The target is a bacterial SET domain-containing protein.

Target sequence: MRKFKCDWENDVVVKNSTIHGKGIFALNDIPEEELVMVIRGEVITGKECVRREEEDNNVYIFWNGRYYIDTINTEKIKYINHDCDPNCYVDDRDKETLNLISLREIKKGEELTIDYGYDEIYDDCFCLTCANPK

Starting binder sequence: SEEEVAEAVREVEALEKELDALLAEAENLIESGNYEEAEKVLKEVKFLLRKMADIWRRYLDEDENPEAFQYVDDAFEYSRELKEELREEIKAQ

A model of the two together, with the target as the first chain:
Amino acid sequence: MRKFKCDWENDVVVKNSTIHGKGIFALNDIPEEELVMVIRGEVITGKECVRREEEDNNVYIFWNGRYYIDTINTEKIKYINHDCDPNCYVDDRDKETLNLISLREIKKGEELTIDYGYDEIYDDCFCLTCANPK
Amino acid sequence: SEEEVAEAVREVEALEKELDALLAEAENLIESGNYEEAEKVLKEVKFLLRKMADIWRRYLDEDENPEAFQYVDDAFEYSRELKEELREEIKAQ
Repeated sequence: MRKFKCDWENDVVVKNSTIHGKGIFALNDIPEEELVMVIRGEVITGKECVRREEEDNNVYIFWNGRYYIDTINTEKIKYINHDCDPNCYVDDRDKETLNLISLREIKKGEELTIDYGYDEIYDDCFCLTCANPK
Repeated sequence: SEEEVAEAVREVEALEKELDALLAEAENLIESGNYEEAEKVLKEVKFLLRKMADIWRRYLDEDENPEAFQYVDDAFEYSRELKEELREEIKAQ
């Protein structure tokens, strides 16, 4: 597990996005490879994840191996938007949490983005890049 | 349906074989000092593990497929171990 001295969660804010809906924006320059925030939420099974996606239209659930993290009740992380050339990435932390890490330097005022996993599971034929993630 | 579950099981079995090969490849690349390529292979491993997890959550019952759930835990943990090893090798340069 990587160790970080601190995080940068207080250096980001949620506001209206030109990409889609609301987004997360940098209040200050954030260096490359810094912990922006720990991704926390309700830890659920895959079966419960499917139920929430299908029955509640919940689009705020992160994959964490065997289990999933539902971030719907969070103040910031649920608003992270997708970009094919992102400035952040999600990395492993522990069985209940994930790390949001800057992939490169993020300038003040820049929107934080991740790749929702289009280069992990999906071949290049099915893509969520042009639409809001569920 | 039983047909959808049978197809899902076959797809998971194919993914397991592919993951075994990729994990072995990542290990060899780390050992030979090919760190950039090892990183790419470990990204592919995570990509396939996510695909496998998606099949599981939709089609497989844990009580009926306990070995498949154990495989994902083991493969995910081994992938994390290789990623940590890769990081340490890069730092040692």

All structures and effects on binding described here are computer predictions rather than measurements.

## Trial 1

What happens when the binder has histidine in place of Phe47, glutamate in place of Gln70 and isoleucine in place of Val72?

Result: The design ranks better and becomes the running best, carrying all three substitutions forward. Phe47 lay against the target's Asp119 and Glu120, whereas histidine finds no lasting partner. Position 70 stays out of contact. Ile72 just reaches the target's Gly65 and Arg66, and the binder's Glu84 now meets the target's Met1. These additions may help, but no one substitution can be credited.

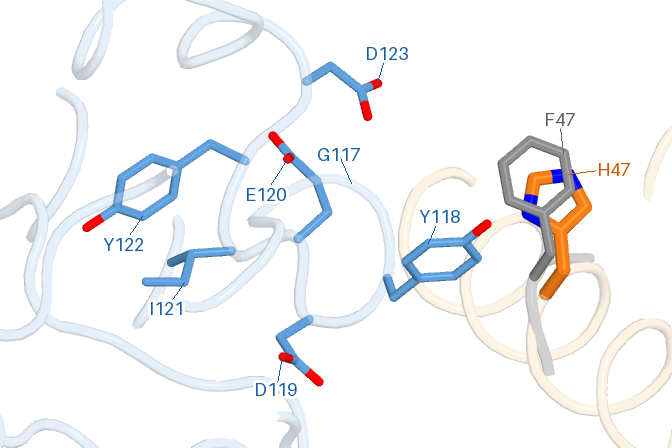
Histidine in place of Phe47 near Asp119 and Glu120, with the old side chain gray, the new one orange and target residues blue. Each close-up shows one of several predicted models, with close polar atoms joined by dashes; a bond that most other predictions lack is treated as absent in the text.

## Trial 2

How does the binder fare with arginine in place of Asp54, threonine in place of Glu62 and histidine in place of Arg80?

Result: It ranks far worse than the running best. Position 54 still grazes the target's Tyr68, Thr62 sits closer to the target's Thr45, Arg66 and Tyr67, and His80 adds a hydrogen bond to the target's Asp92. The binder's Phe76 loses the target's Asn64, but the contacts hardly explain so large a drop.

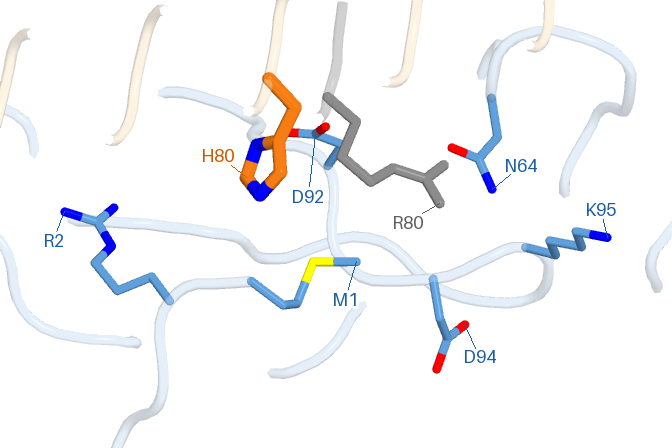
Histidine in place of Arg80, with the target's Met1, Asn64 and Asp92.

## Trial 3

What about alanine in place of Glu4, glutamate in place of Asp54 and tyrosine in place of Arg58?

Result: The combination is predicted to be neutral, so the running best stays. Position 4 has no steady contact either way, and Glu54 brushes the target's Tyr68 as aspartate did. Tyr58 gains a contact with the target's Val50, to no evident advantage.

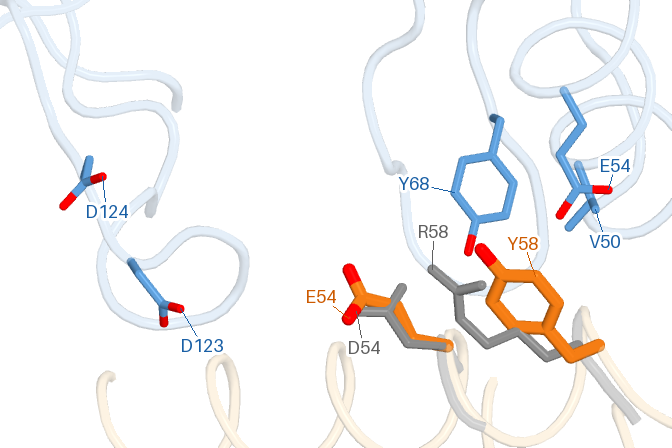
Tyrosine in place of Arg58 and glutamate in place of Asp54, near the target's Val50 and Tyr68.

## Trial 4

What follows from glutamate in place of both Arg50 and Lys83, with proline in place of Glu84?

Result: Binding is predicted to weaken greatly. Lys83, on the binder's third helix, formed salt bridges with the target's Asp91 and Asp92, and glutamate probably turns that attraction into repulsion. Pro84 gives up contacts with the target's Met1 and Arg2 and may distort the helix. Glu50 still touches the target's Trp63.

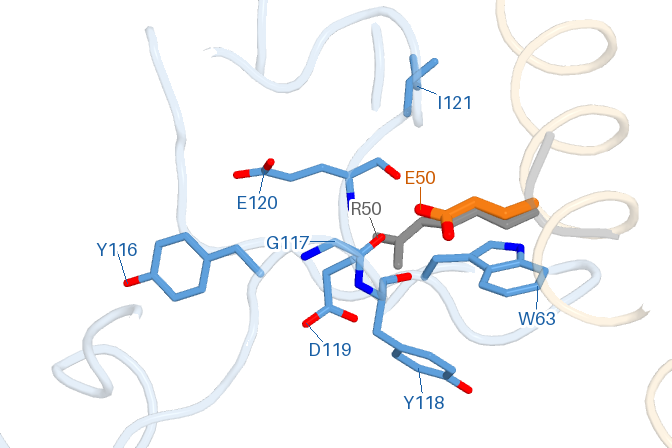
Glutamate in place of Arg50, with the target's Trp63, Asp119 and Glu120.

## Trial 5

How do phenylalanine in place of Lys46, alanine in place of Leu49 and arginine in place of Lys83 compare?

Result: The design ranks about the same and is not kept. Phe46 trades a salt bridge to the target's Asp92 for broader contact, including the target's Val90 and Leu98. Ala49 still meets the target's Trp63, and Arg83 preserves the bridges to its Asp91 and Asp92. The binder shifts, with gains and losses elsewhere that may cancel.

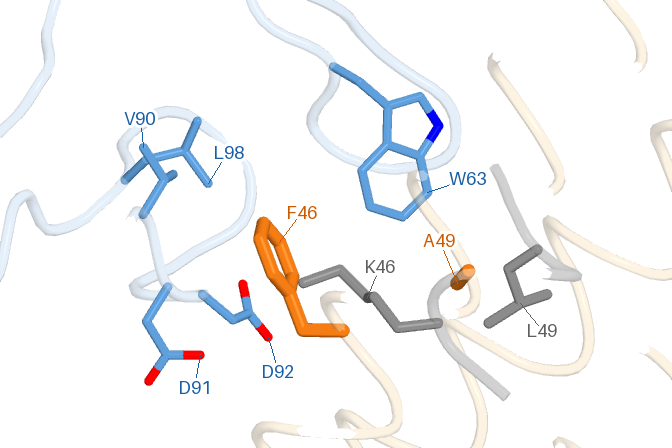
Phenylalanine in place of Lys46 and alanine in place of Leu49, near the target's Trp63, Asp92 and Leu98.

## Trial 6

Suppose histidine stands in place of both Arg50 and Arg87, and lysine in place of Asp61: what then?

Result: This set is predicted to be strongly deleterious. His50 stays against the target's Trp63, but Lys61 loses aspartate's salt bridge to the target's Lys47. His87, shorter than arginine and mostly uncharged, no longer pairs with the target's Asp91. The lost charge pairing plausibly contributes.

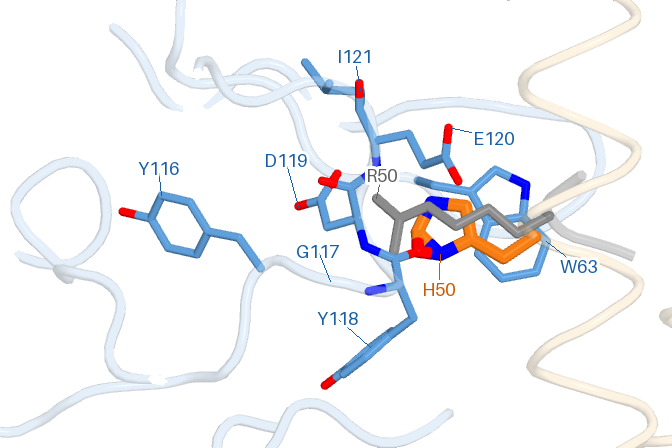
Histidine in place of Arg50, with the target's Trp63 and Tyr116.

## Trial 7

What is the effect of glutamine in place of Arg57, leucine in place of Arg58 and arginine in place of Glu62?

Result: The variant ranks much worse. Arg57, on the second helix, lay along the target's Val50 and paired with its Glu53. Glutamine loses both, though it hydrogen-bonds to the backbone of the target's Gly46. Leu58 only skims the target's Lys47. Arg62 bonds to the backbone of the target's Arg66 but brings like charges together, a likely cost, and the binder moves.

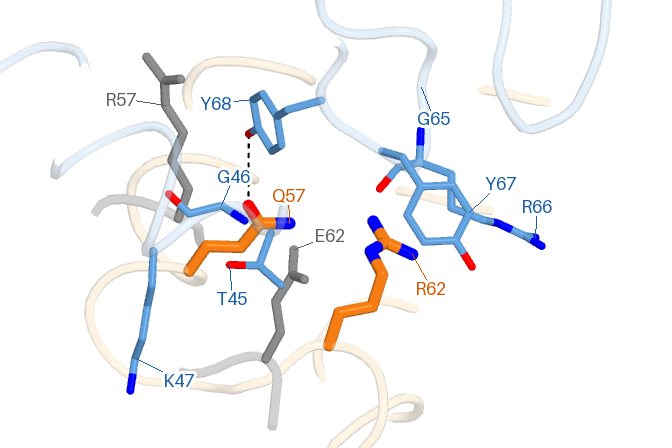
Glutamine in place of Arg57 and arginine in place of Glu62, near the target's Gly46, Arg66 and Tyr68.

## Trial 8

Where do threonine in place of Leu49, glutamate in place of Asp73 and leucine in place of Phe76 leave the design?

Result: They are predicted to weaken binding sharply. Thr49 scarcely reaches the target's Trp63, and Glu73 lacks aspartate's salt bridge to the target's Arg66. Phe76 spanned the target's Trp63, Asn64, Gly65 and Asp92, while leucine retains only Trp63. The binder shifts, perhaps because the smaller side chains support it less well.

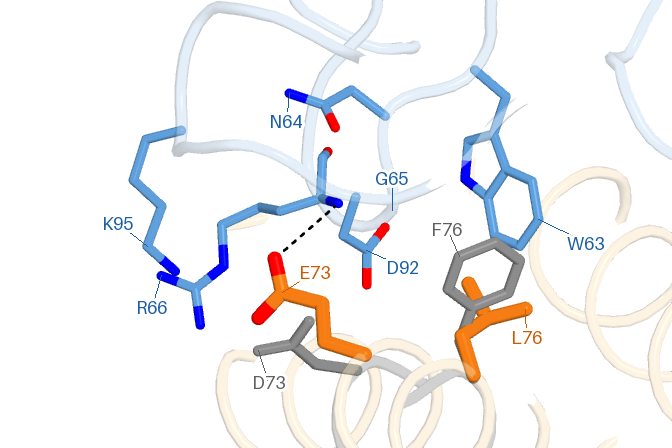
Leucine in place of Phe76 and glutamate in place of Asp73 near the target's Trp63 and Arg66, with the old binder laid onto the new pose.

## Trial 9

What comes of methionine in place of Lys46, tyrosine in place of Leu49 and threonine in place of Arg50?

Result: The design ranks far worse. All three original residues touched the target's Trp63, and Lys46 also paired with its Asp92. The variant cannot be placed reliably on the target, so its contacts are unknown. Reshaping so much of the surface facing Trp63 may be responsible.

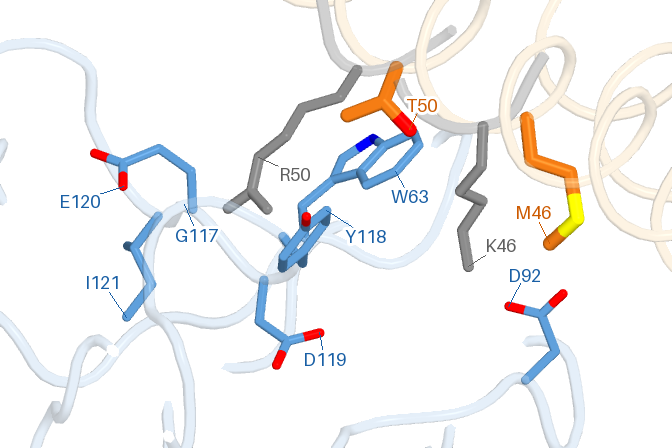
Threonine in place of Arg50 and methionine in place of Lys46 near the target's Trp63 and Asp92, with the variant laid onto the earlier pose.

## Trial 10

And with lysine in place of Arg50, tyrosine in place of Arg58 and leucine in place of Asn65?

Result: A large weakening of binding is predicted. Lys50 keeps both the positive charge and the contact with the target's Trp63, while positions 58 and 65 remain unengaged. The binder's Asp61 loses its bridge to the target's Lys47. Arginine's flat tip may suit the tryptophan ring better, but the contacts leave the cause open.

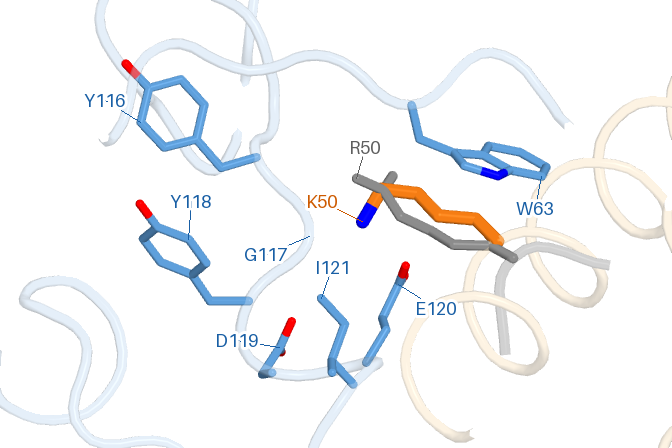
Lysine in place of Arg50, with the target's Trp63 and Glu120.

## Trial 11

What do glutamate in place of Asp54, leucine in place of Trp56 and phenylalanine in place of Tyr78 do?

Result: The design ranks far better, and all three pass into the new running best. None of the new side chains touches the target steadily. Elsewhere, the binder's Ile72 settles against the target's Arg66 and Glu77 pairs with the target's Lys95, while Asp61 loses its bridge to the target's Lys47. The benefit may be indirect, through how the helices sit together. Glu54 also appeared in neutral trial 3, which hints at positions 56 and 78 without isolating either.

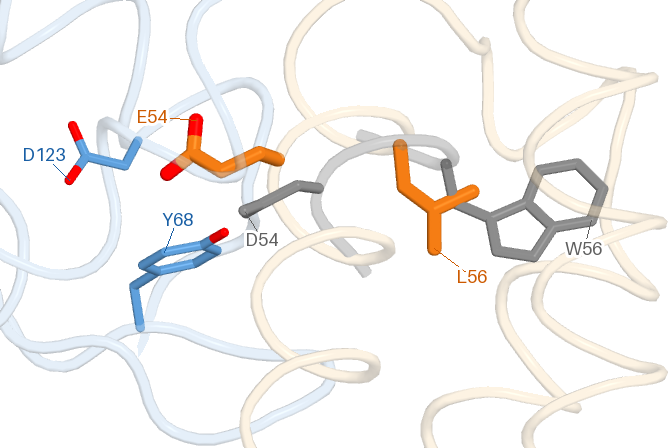
Glutamate in place of Asp54 and leucine in place of Trp56, with the target's Tyr68 and Asp123.

## Trial 12

How does this binder respond to tyrosine in place of both Arg58 and Lys83, with arginine in place of Asp61?

Result: The substitutions are predicted to be highly deleterious. No dependable arrangement of the complex emerges, so only the old contacts can guide us. In the running best, Arg58 pairs with the target's Glu54 and Lys83 with the target's Asp91 and Asp92. Uncharged tyrosine cannot form such bridges, and Arg61 might repel the target's Lys47.

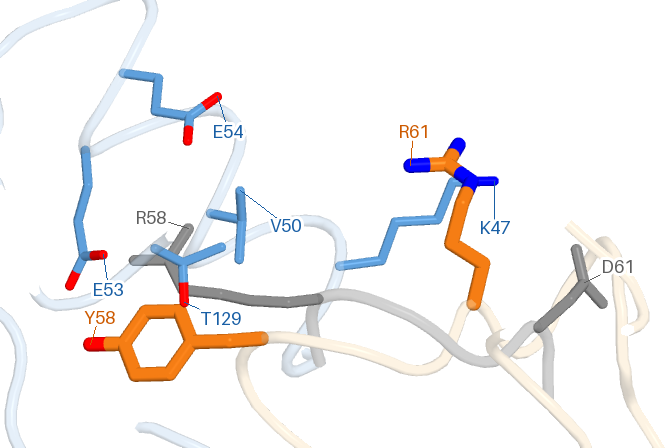
Tyrosine in place of Arg58 and arginine in place of Asp61 near the target's Lys47 and Glu54, with the variant laid onto the earlier pose.

## Trial 13

What should we expect from leucine in place of Arg50, methionine in place of Ala53 and glutamine in place of Glu77?

Result: This variant ranks much worse. Leu50 still meets the target's Trp63, but Met53 leaves that ring for the target's Arg66 and Tyr68, suggesting that alanine's spot has little spare room. Uncharged Gln77 loses the bridge to the target's Lys95, and the binder's Ile72 parts from the target's Arg66.

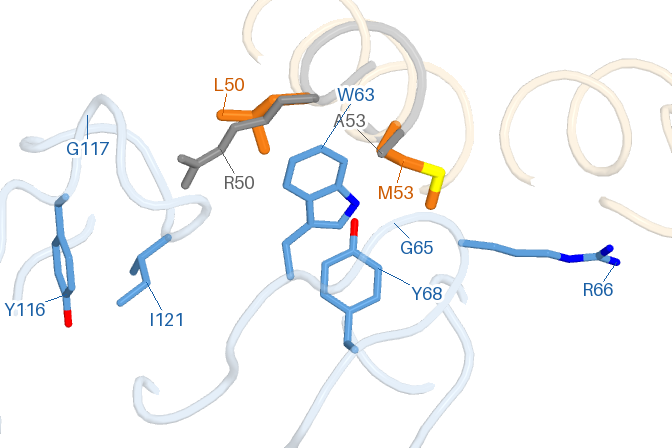
Leucine in place of Arg50 and methionine in place of Ala53, near the target's Trp63, Arg66 and Tyr68.

## Trial 14

What changes with valine in place of Lys46, tyrosine in place of Phe69 and glutamine in place of Arg87?

Result: Predicted binding weakens greatly. Val46 and Gln87 give up salt bridges to the target's Asp92 and Asp91, respectively, and the binder shifts so that Phe76 leaves the target's Trp63. These losses seem to outweigh Tyr69's closer contact with the target's Arg66 and Gln87's hydrogen bond to the backbone of its Arg2.

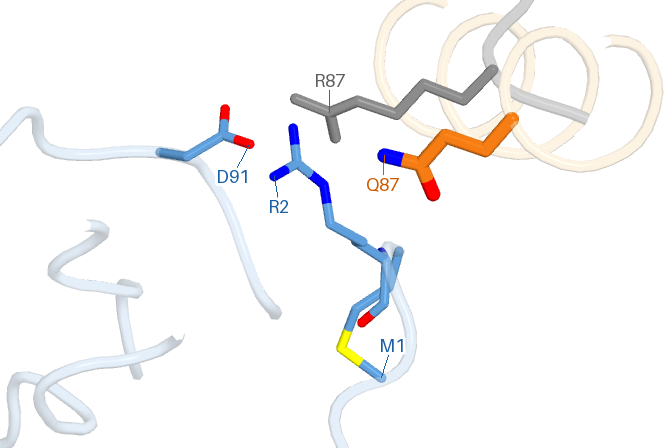
Glutamine in place of Arg87, with the target's Met1, Arg2 and Asp91.

## Trial 15

How about leucine in place of Ala53, serine in place of Arg57 and tyrosine in place of Arg58?

Result: The design ranks far below the running best. Like methionine, Leu53 meets the target's Arg66 and Tyr68 instead of Trp63, and the binder's Leu49 also loses that ring. Ser57 and Tyr58 forfeit bridges to the target's Glu53 and Glu54, although Tyr58 gains its Lys47 and Val50. Crowding and lost charge pairs may both matter.

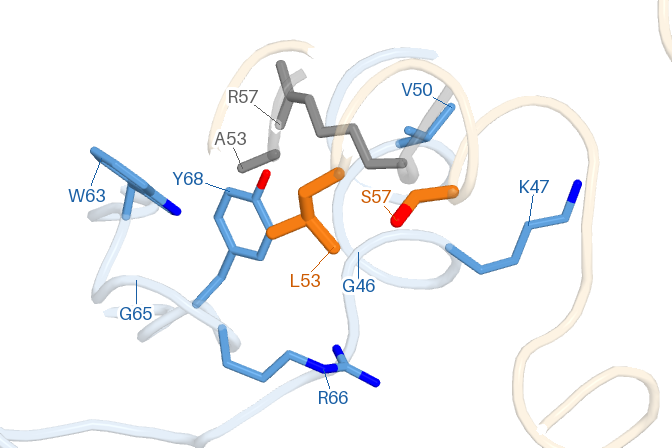
Serine in place of Arg57 and leucine in place of Ala53, near the target's Gly46, Trp63 and Tyr68.

## Trial 16

What happens with aspartate in place of Glu31, phenylalanine in place of His47 and tyrosine in place of Asn65?

Result: The predicted effect is neutral, and the running best stands. Positions 31 and 65 have no lasting target contact before or after. The restored Phe47 touches the target's Glu120 again, which suggests that shedding this contact was not what helped in trial 1.

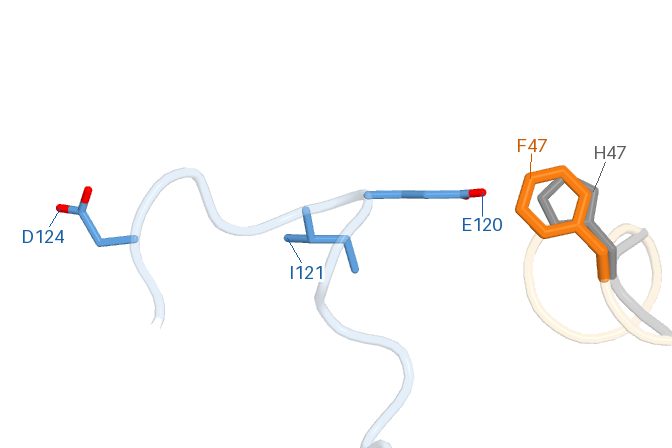
Phenylalanine in place of His47, beside the target's Glu120.

## Trial 17

What is the outcome of tyrosine in place of His47, glutamine in place of Glu62 and glutamate in place of Asp73?

Result: It ranks far worse. Tyr47 only grazes the target's Gly117. Gln62 loses its salt bridge to the target's Arg66, although the binder's Glu73 and Asp63 pair with that residue. The binder moves, separating its Lys46, Ile72 and Glu77 from the target's Trp63, Arg66 and Lys95, respectively, which may explain the drop.

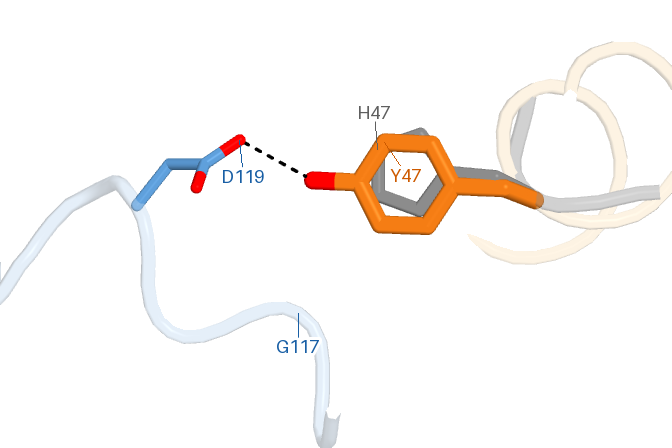
Tyrosine in place of His47 near the target's Gly117 and Asp119, with the old binder laid onto the new pose.

## What the target wants

The best design overall comes from trial 11. It ranks far better than the start and carries His47, Glu54, Leu56, Glu70, Ile72 and Phe78.

Final binder sequence: SEEEVAEAVREVEALEKELDALLAEAENLIESGNYEEAEKVLKEVKHLLRKMAEILRRYLDEDENPEAFEYIDDAFEFSRELKEELREEIKAQ

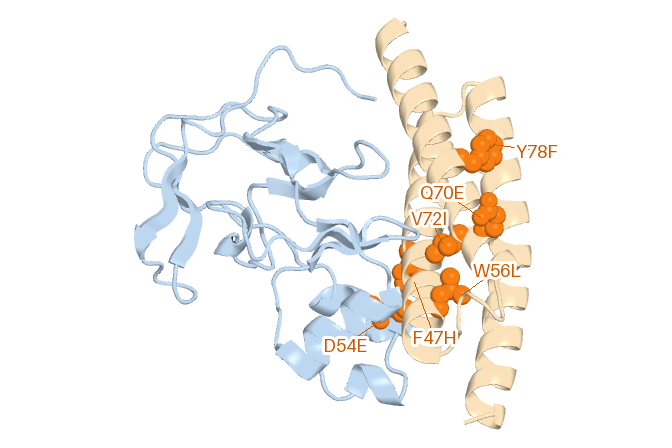
The final complex, with the target pale blue, the binder pale orange and side chains that differ from the start as orange spheres.

Because substitutions always come in groups, preferences at single positions are inferences. The predictions favor surrounding the target's Trp63 with the binder's Lys46, Leu49, Arg50, a small Ala53 and an aromatic Phe76. Every trial replacing Arg50 ranks far worse, even with lysine, whereas Phe46 with Ala49 is tolerated alongside Arg83.

Around this center, the predictions favor complementary charge. The binder's Lys46, position 83 (lysine or arginine) and Arg87 pair with the target's Asp91 and Asp92, with Arg80 lying against Asp92. Binder Arg57 pairs with the target's Glu53, and the more replaceable Arg58 with its Glu54. Acidic binder residues suit the target's basic ones: Glu62 and Asp73 for Arg66, which Ile72 also touches, and Glu77 for Lys95.

The predictions disfavor reversing charges at these sites, removing several charge pairs together, enlarging position 53 and putting proline at 84. They also favor exploring residues outside the interface, since the largest gain comes from side chains with no steady hold on the target.